# Side-chain variants of a nanobody against an XRE-family antidote protein

The target is a bacterial plasmid maintenance system antidote protein of the XRE family: MFMRAVHPGQVLKDELGELGITPTEFSRQIEVPPNRVSQIIAGKRSITGDTALRFGHWFGTDPQFWLNLQAQFDLAQADKETGDTIRHLPTRASLPPQPEQPRIV

The starting binder is a nanobody (VHH): EVQLVESGGGLVQPGGSLTLSCAASGFTFFLFRMAWYRQAPGKKRELVAGILLANGTEYMDSVKGRFTISRDNAKNSVYLQMNSLRAEDTAVYYCAARDVGDGDILYWGQGTLVTVSS

A model of the two together, with the target as the first chain:
Amino acid sequence: MFMRAVHPGQVLKDELGELGITPTEFSRQIEVPPNRVSQIIAGKRSITGDTALRFGHWFGTDPQFWLNLQAQFDLAQADKETGDTIRHLPTRASLPPQPEQPRIV
Amino acid sequence: EVQLVESGGGLVQPGGSLTLSCAASGFTFFLFRMAWYRQAPGKKRELVAGILLANGTEYMDSVKGRFTISRDNAKNSVYLQMNSLRAEDTAVYYCAARDVGDGDILYWGQGTLVTVSS
């Protein structure tokens, strides 16, 4: 099964639309500049820890949910951009046995 | 292999309650919109309730205030609490999953029968 990358901004847009609240009013309620919310909705801004906490509090969801959405999107984007190149790199399984070396703390 | 497995259906008197459960496996559950549909004999399958990724919900008009959809991402499960059941609620109930991108329903369960009979 292949799934499309889910931008966190699309999820936010859909949820606000279902509730009938504008991005501007949402921004006001979570006390962020409106352009932060609009940039996230447009796919131009990532969700960070502070944003995930504000979204989680407002929606009543675990803040980790919003970070998980961002992580899934980031992996999908990276795979799209450089995935074929990365798949041709060696893995640890192709590494020859290593002599024992001093540990770095 | 994707599976959606409904349970909790049965025979109940009018005014009674049932809780339907849907256990999901084989896909990344938290990325999916989930829904309950129903189909009565001789009728088209209709949306009963839907739930978005961050718990936004919608309901068909005739069930508002009586039915509650919920999801538990930790258990890969979606639920339908049905209260104040009426004869018109008699149908086979189906769990459904749709990709976030407003695409078609990707996965259907096998269905669980709810019969409301006096």

Numbering runs sequentially along each chain and follows no antibody scheme. Every structure and ranking here is predicted; none has been measured.

The target site is mostly helical. It offers nonpolar side chains (V11, L19, F59, F65, W66, L69), an acidic cluster (D14, E15, E18) and an N-terminal loop (R4, A5, V6).

In the starting binder's CDR1, F30 rests against target F65, N68 and L69, and R33 forms a salt bridge with target D14. In CDR2, L53 meets target V11 and F65, while the backbone of L53, A54 and G56 hydrogen-bonds to target E15. V100 of CDR3 touches target V6. Each mutant is made from, and ranked against, the working design, meaning the best so far.

## G56→R, E58→R and G103→D

This mutant combines G56→R and E58→R in CDR2 with G103→D in CDR3, and the predicted effect is negative. Beforehand, the G56 backbone bonds to target E15, E58 lies near the like-charged target E18, and G103 has no lasting contact. Arginines might seem suited to this acidic surface, but the mutant cannot be placed reliably on the target, so the cause is unresolved. The starting design stays.

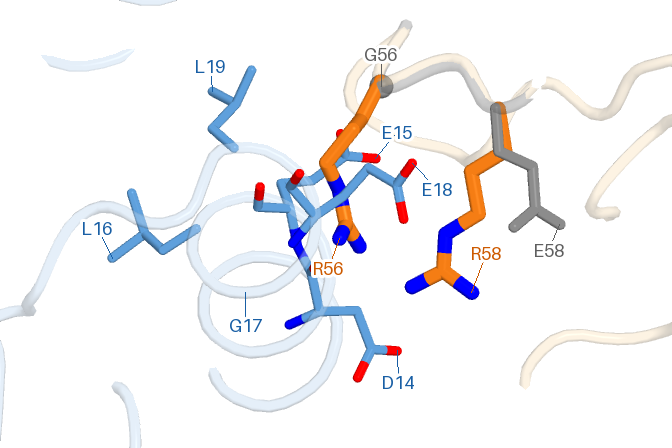
G56→R and E58→R are laid onto the earlier pose near target D14, E15, L16, G17, E18 and L19, with old side chains gray, new ones orange and target residues blue. Here and below, any dashes link polar atoms that lie close in one sampled model; some don't hold up in repeat predictions, and the text doesn't count them.

## G56→A and E58→K

Pairing G56→A with E58→K has a strongly positive predicted effect. A56 keeps the backbone bond to target E15 and now nestles against target E15, E18 and L19. K58 lies along target E18, replacing an acid that faced another acid. Nearby, binder A54 trades target F65 for F59. Filling a small space and relieving repulsion probably both help, though their shares cannot be separated. This mutant becomes the working design.

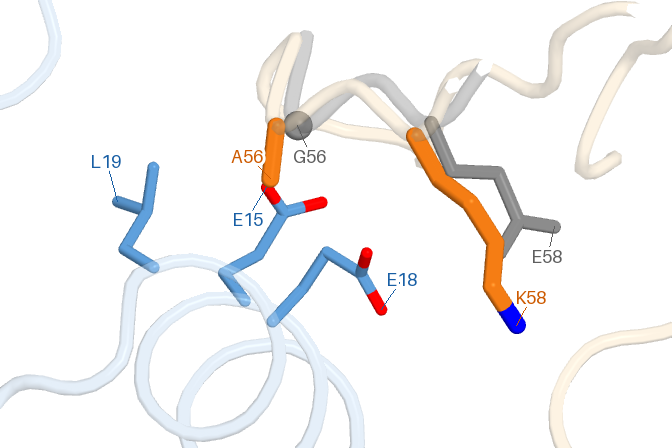
G56→A and E58→K are shown with target E15, E18 and L19.

## L31→I, L52→R and G101→Y

For L31→I, L52→R and G101→Y, one in each CDR, the prediction is negative. Position 31 shifts from target Q72 to R4, and Y101 reaches target R4 and V6, where glycine only grazed target D14. R52 forms salt bridges with target E15 and E18 but gives up leucine's contact with target D14.

Meanwhile, binder R33 loses its salt bridge, and L53 and A54 lose their backbone bonds to target E15. The new contacts may not repay that disruption. None of these mutations is kept.

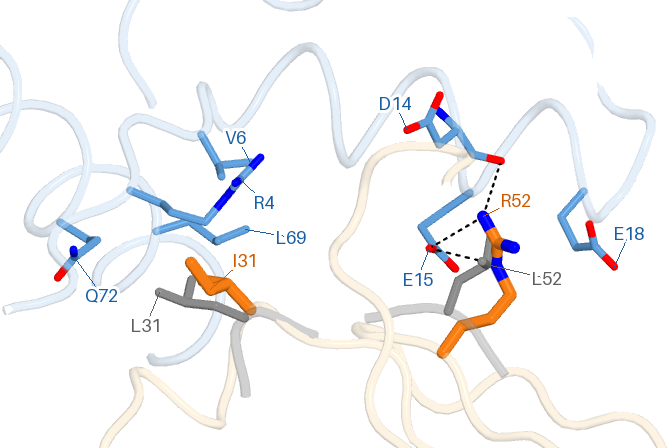
L52→R and L31→I appear among target R4, V6, D14, E15, E18, L69 and Q72.

## L53→F

On its own, L53→F is predicted to be strongly negative. Leucine sits against target V11 and F65 with its backbone bonded to target E15, whereas the mutant has no dependable bound arrangement. Both side chains are hydrophobic, which suggests that size and shape also matter here. Leucine is retained.

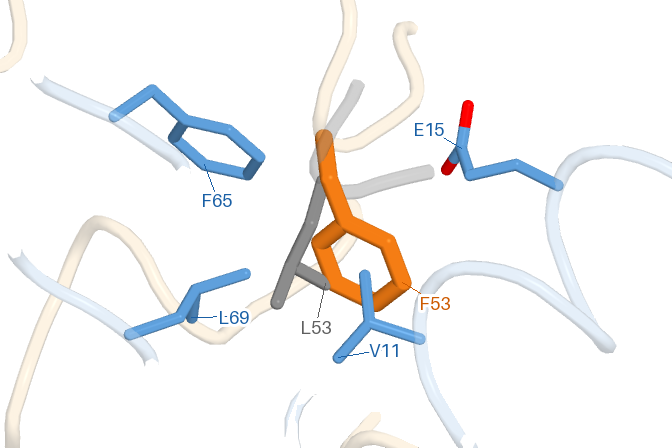
L53→F is shown beside target V11, E15, F65 and L69.

## N55→G, T57→A and K58→R

A positive predicted effect follows from N55→G, T57→A and K58→R, all in CDR2. R58 keeps lysine's contact with target E18 and adds a salt bridge, plausibly because its guanidinium group reaches farther and pairs well with a carboxylate. Positions 55 and 57 only skim the target before and after, and binder A54 regains target F65. The salt bridge is an appealing explanation, but it is not tested alone. All three mutations enter the working design.

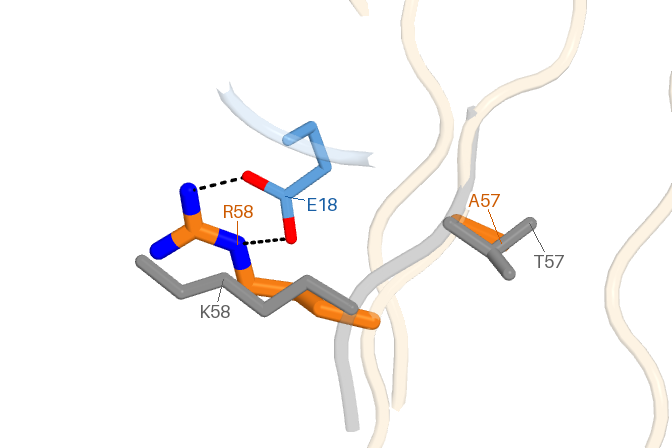
K58→R and T57→A are drawn with target E18.

## A54→Y

The predicted effect of A54→Y is strongly negative. Alanine tucks among target E15, F59, F65 and W66, with its backbone bonded to that glutamate. With tyrosine, no trustworthy complex emerges. A space that suits a methyl group probably cannot admit a phenol ring, and A54 stays.

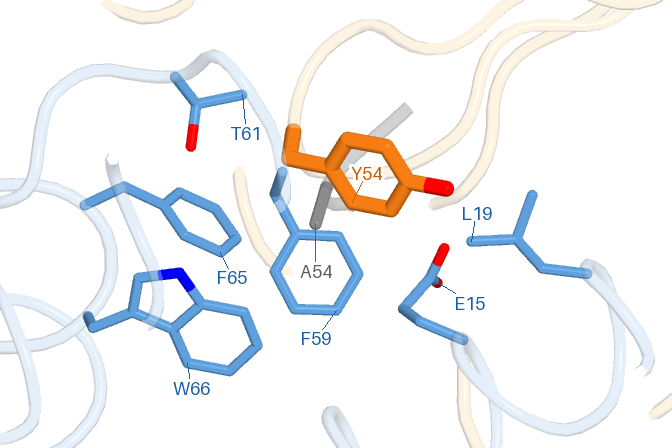
A54→Y is shown amid target E15, L19, F59, T61, F65 and W66.

## A57→T

Restoring threonine with A57→T is essentially neutral in the prediction. Either residue merely brushes target E18. The earlier gain therefore probably owes more to position 55 or 58. The working design keeps A57.

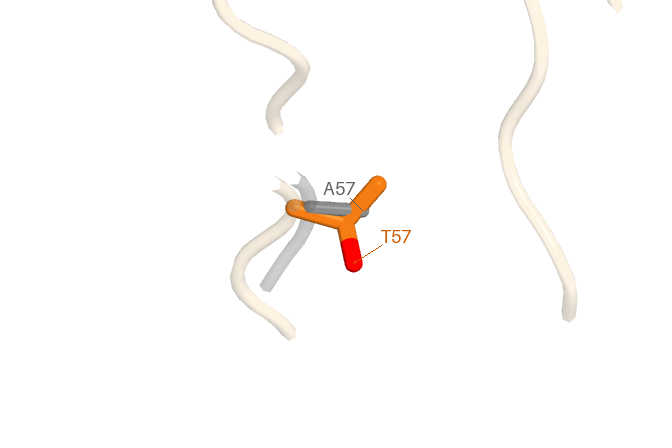
A57→T is shown with no target residue near enough to draw.

## R33→P

R33→P in CDR1 has a negligible predicted effect. The salt bridge to target D14 disappears, and proline finds no consistent partner. Binder L31, however, gains packing and a backbone hydrogen bond with target R4, which may offset the loss. R33 remains.

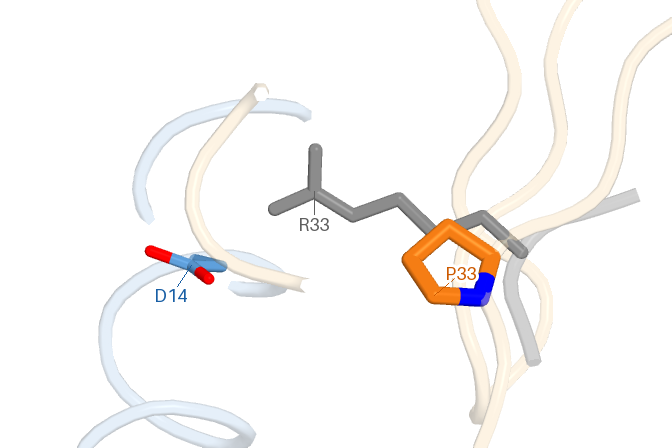
R33→P appears beside target D14.

## L53→N and G55→S

Together, L53→N and G55→S have a negative predicted effect. N53 preserves leucine's contacts, and the S55 backbone bonds to target E15, which glycine only grazed. Binder R33 and N73 gain packing against target D14 and F65, respectively, but binder A54 loses target F59 and W66. A polar amide in nonpolar surroundings, or the looser seating of A54, could explain the decline. The mutant is set aside.

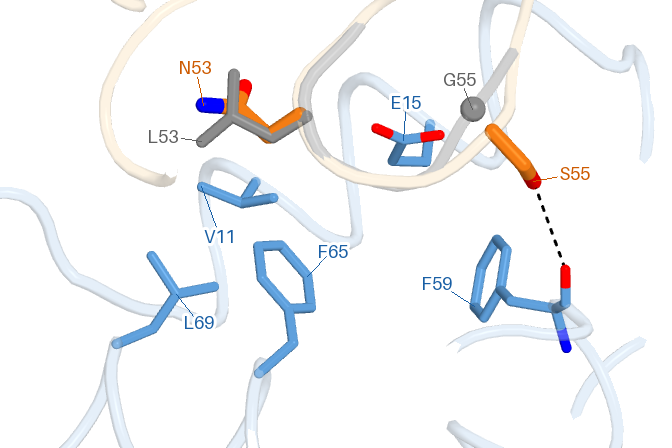
L53→N and G55→S are drawn with target V11, E15, F59, F65 and L69.

## T28→V, L53→Y and G101→N

The prediction for T28→V, L53→Y and G101→N is negative. V28 loses threonine's faint contact with target M1, and position 101 stays free of the target. Y53 retains leucine's partners, while binder L31 picks up target R4 and A5. These contacts do not explain the result, although a poorly fitting ring would agree with L53→F. The working design is unchanged.

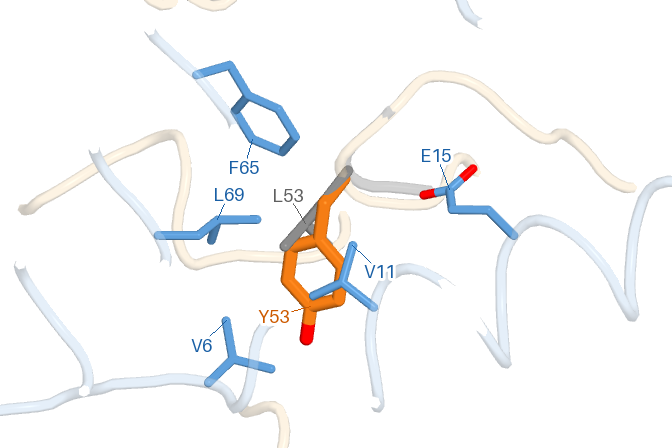
L53→Y is shown near target V6, V11, E15, F65 and L69.

## L53→I, A56→P and G101→I

Combining L53→I, A56→P and G101→I gives a strongly negative predicted effect. I53 keeps leucine's partners, and I101 newly reaches target V6 and Q10. P56 touches target L19 and F59 but lacks alanine's backbone bond to target E15, as expected of a residue with no amide hydrogen.

Binder F30 also loses target F65 and N68, and binder R33 moves its salt bridge from target D14 to E15. Proline is a reasonable suspect, though the other mutations may contribute. All are dropped.

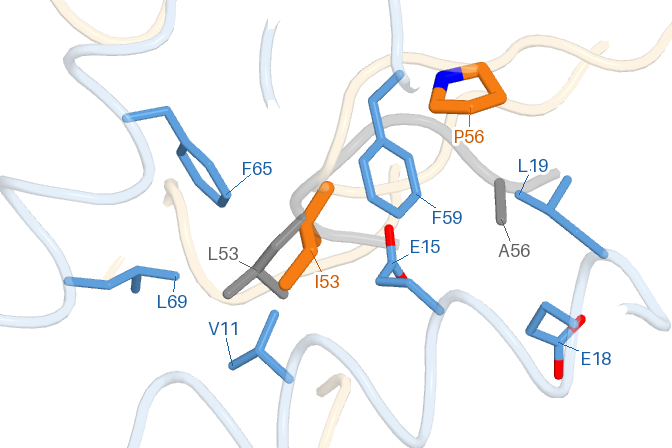
L53→I and A56→P appear with target V11, E15, E18, L19, F59, F65 and L69.

## F30→L, G55→E and R58→H

With F30→L, G55→E and R58→H, the predicted effect is large and negative. L30 keeps target F65 and L69 but misses N68. E55 settles against target T61, and H58 loses arginine's packing and salt bridge with target E18. Histidine is shorter and usually uncharged, so it is probably a poor substitute.

Among wider shifts, binder A56 loses its bond to target E15, and binder R33 switches from target D14 to E18. No single mutation can take the blame, and none is carried forward.

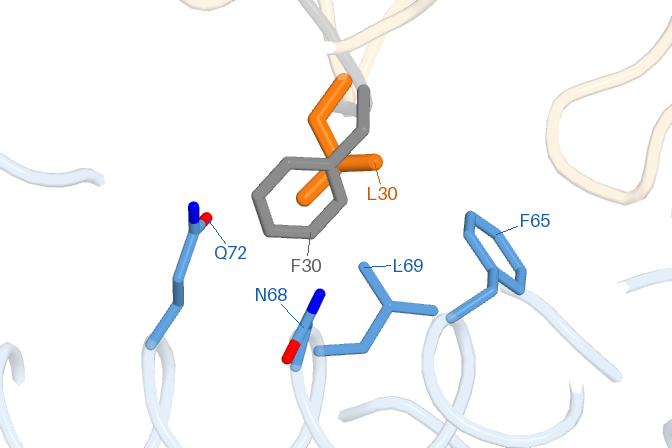
F30→L is drawn with target F65, N68, L69 and Q72.

## G55→R and D99→E

G55→R with D99→E is predicted to be about neutral. Where glycine skimmed target E15, R55 hydrogen-bonds to the backbone of target G60. In CDR3, E99 touches target M3 but forfeits aspartate's salt bridge with target R4. Gain and loss may cancel, or both may matter little. The working design stands.

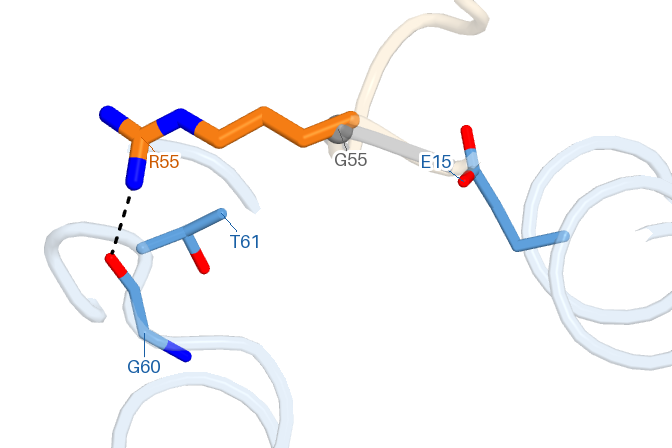
G55→R is shown beside target E15, G60 and T61.

## G101→R

G101→R alone has a positive predicted effect. Glycine makes no persistent contact, whereas arginine lies along target R4, A5 and V6. No salt bridge is seen for it, so the benefit probably comes from its long side chain covering the loop. Tyrosine and isoleucine also reach this loop, but their accompanying mutations may mask any benefit. R101 joins the working design.

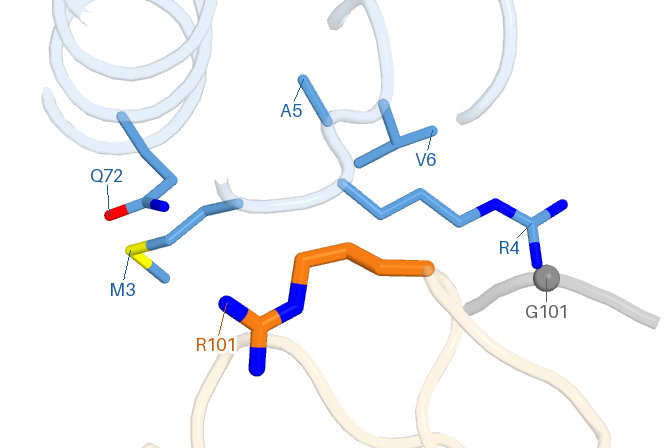
G101→R is shown with the old binder laid onto the new pose, near target M3, R4, A5, V6 and Q72.

## F30→L

Made by itself, F30→L is negative in the prediction. Phenylalanine spans target F65, N68 and L69, while leucine here reaches only L69. Binder V100 also loses target V6. The broad aromatic ring apparently covers this helical surface better, and F30 is kept.

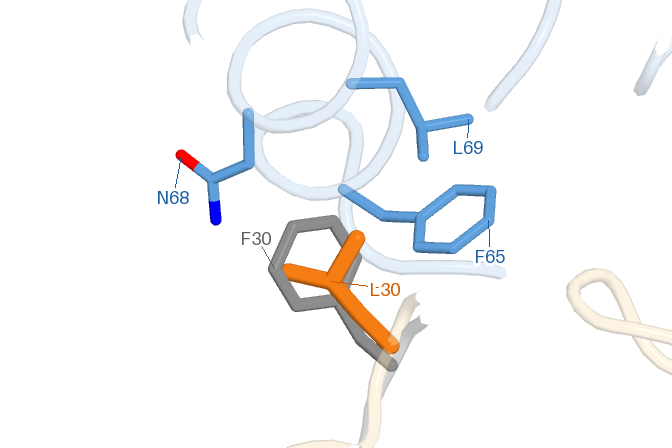
F30→L appears beside target F65, N68 and L69.

## L53→D

L53→D brings a strongly negative predicted effect. Aspartate retains leucine's contacts with target V11 and F65 and its backbone bond, and binder N73 gains target F65. However, a carboxylate now sits against nonpolar groups and close to target E15. Loss of hydration and charge repulsion probably outweigh the preserved contacts. The working design keeps L53.

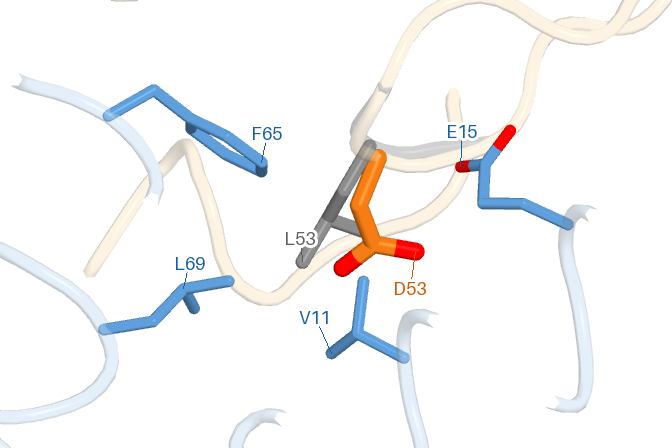
L53→D is drawn with target V11, E15, F65 and L69.

## The design with N55→G, G56→A, T57→A, E58→R and G101→R

The best design of the series carries these five mutations: EVQLVESGGGLVQPGGSLTLSCAASGFTFFLFRMAWYRQAPGKKRELVAGILLAGAARYMDSVKGRFTISRDNAKNSVYLQMNSLRAEDTAVYYCAARDVRDGDILYWGQGTLVTVSS

It ranks far above the start, and its interface is confidently predicted. In this model, the binder backbone from L53 through A56 hydrogen-bonds to target E15, and binder D102 forms a salt bridge with target R4.

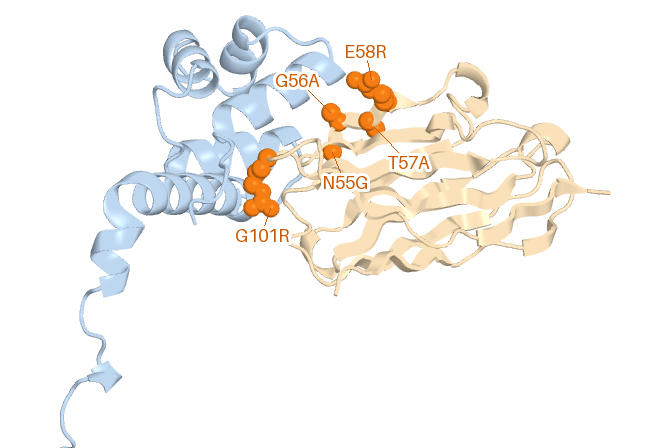
The whole final complex shows the target in pale blue and the binder in pale orange, with side chains that differ from the start as orange spheres.

## What this target wants from a binder

The predictions favor a compact CDR2 that presents its backbone to target E15. They prefer leucine at binder position 53, against target V11 and F65, and alanine at 54 and 56, where room appears limited. Around this core they favor phenylalanine at 30, a long positive side chain at 58 facing target E18, and arginine at 101 along the target's N-terminal loop. Binder positions 33 and 57 tolerate the substitutions tried, and 55 may also be forgiving.

The predictions disfavor aromatic or polar residues at 53, above all phenylalanine and aspartate, as well as a bulky ring at 54 and leucine at 30. Arginine or proline at 56 and histidine at 58 are suspect, though seen only in combinations. Extra salt bridges are unlikely to improve predicted binding if they cost the backbone bonds to target E15.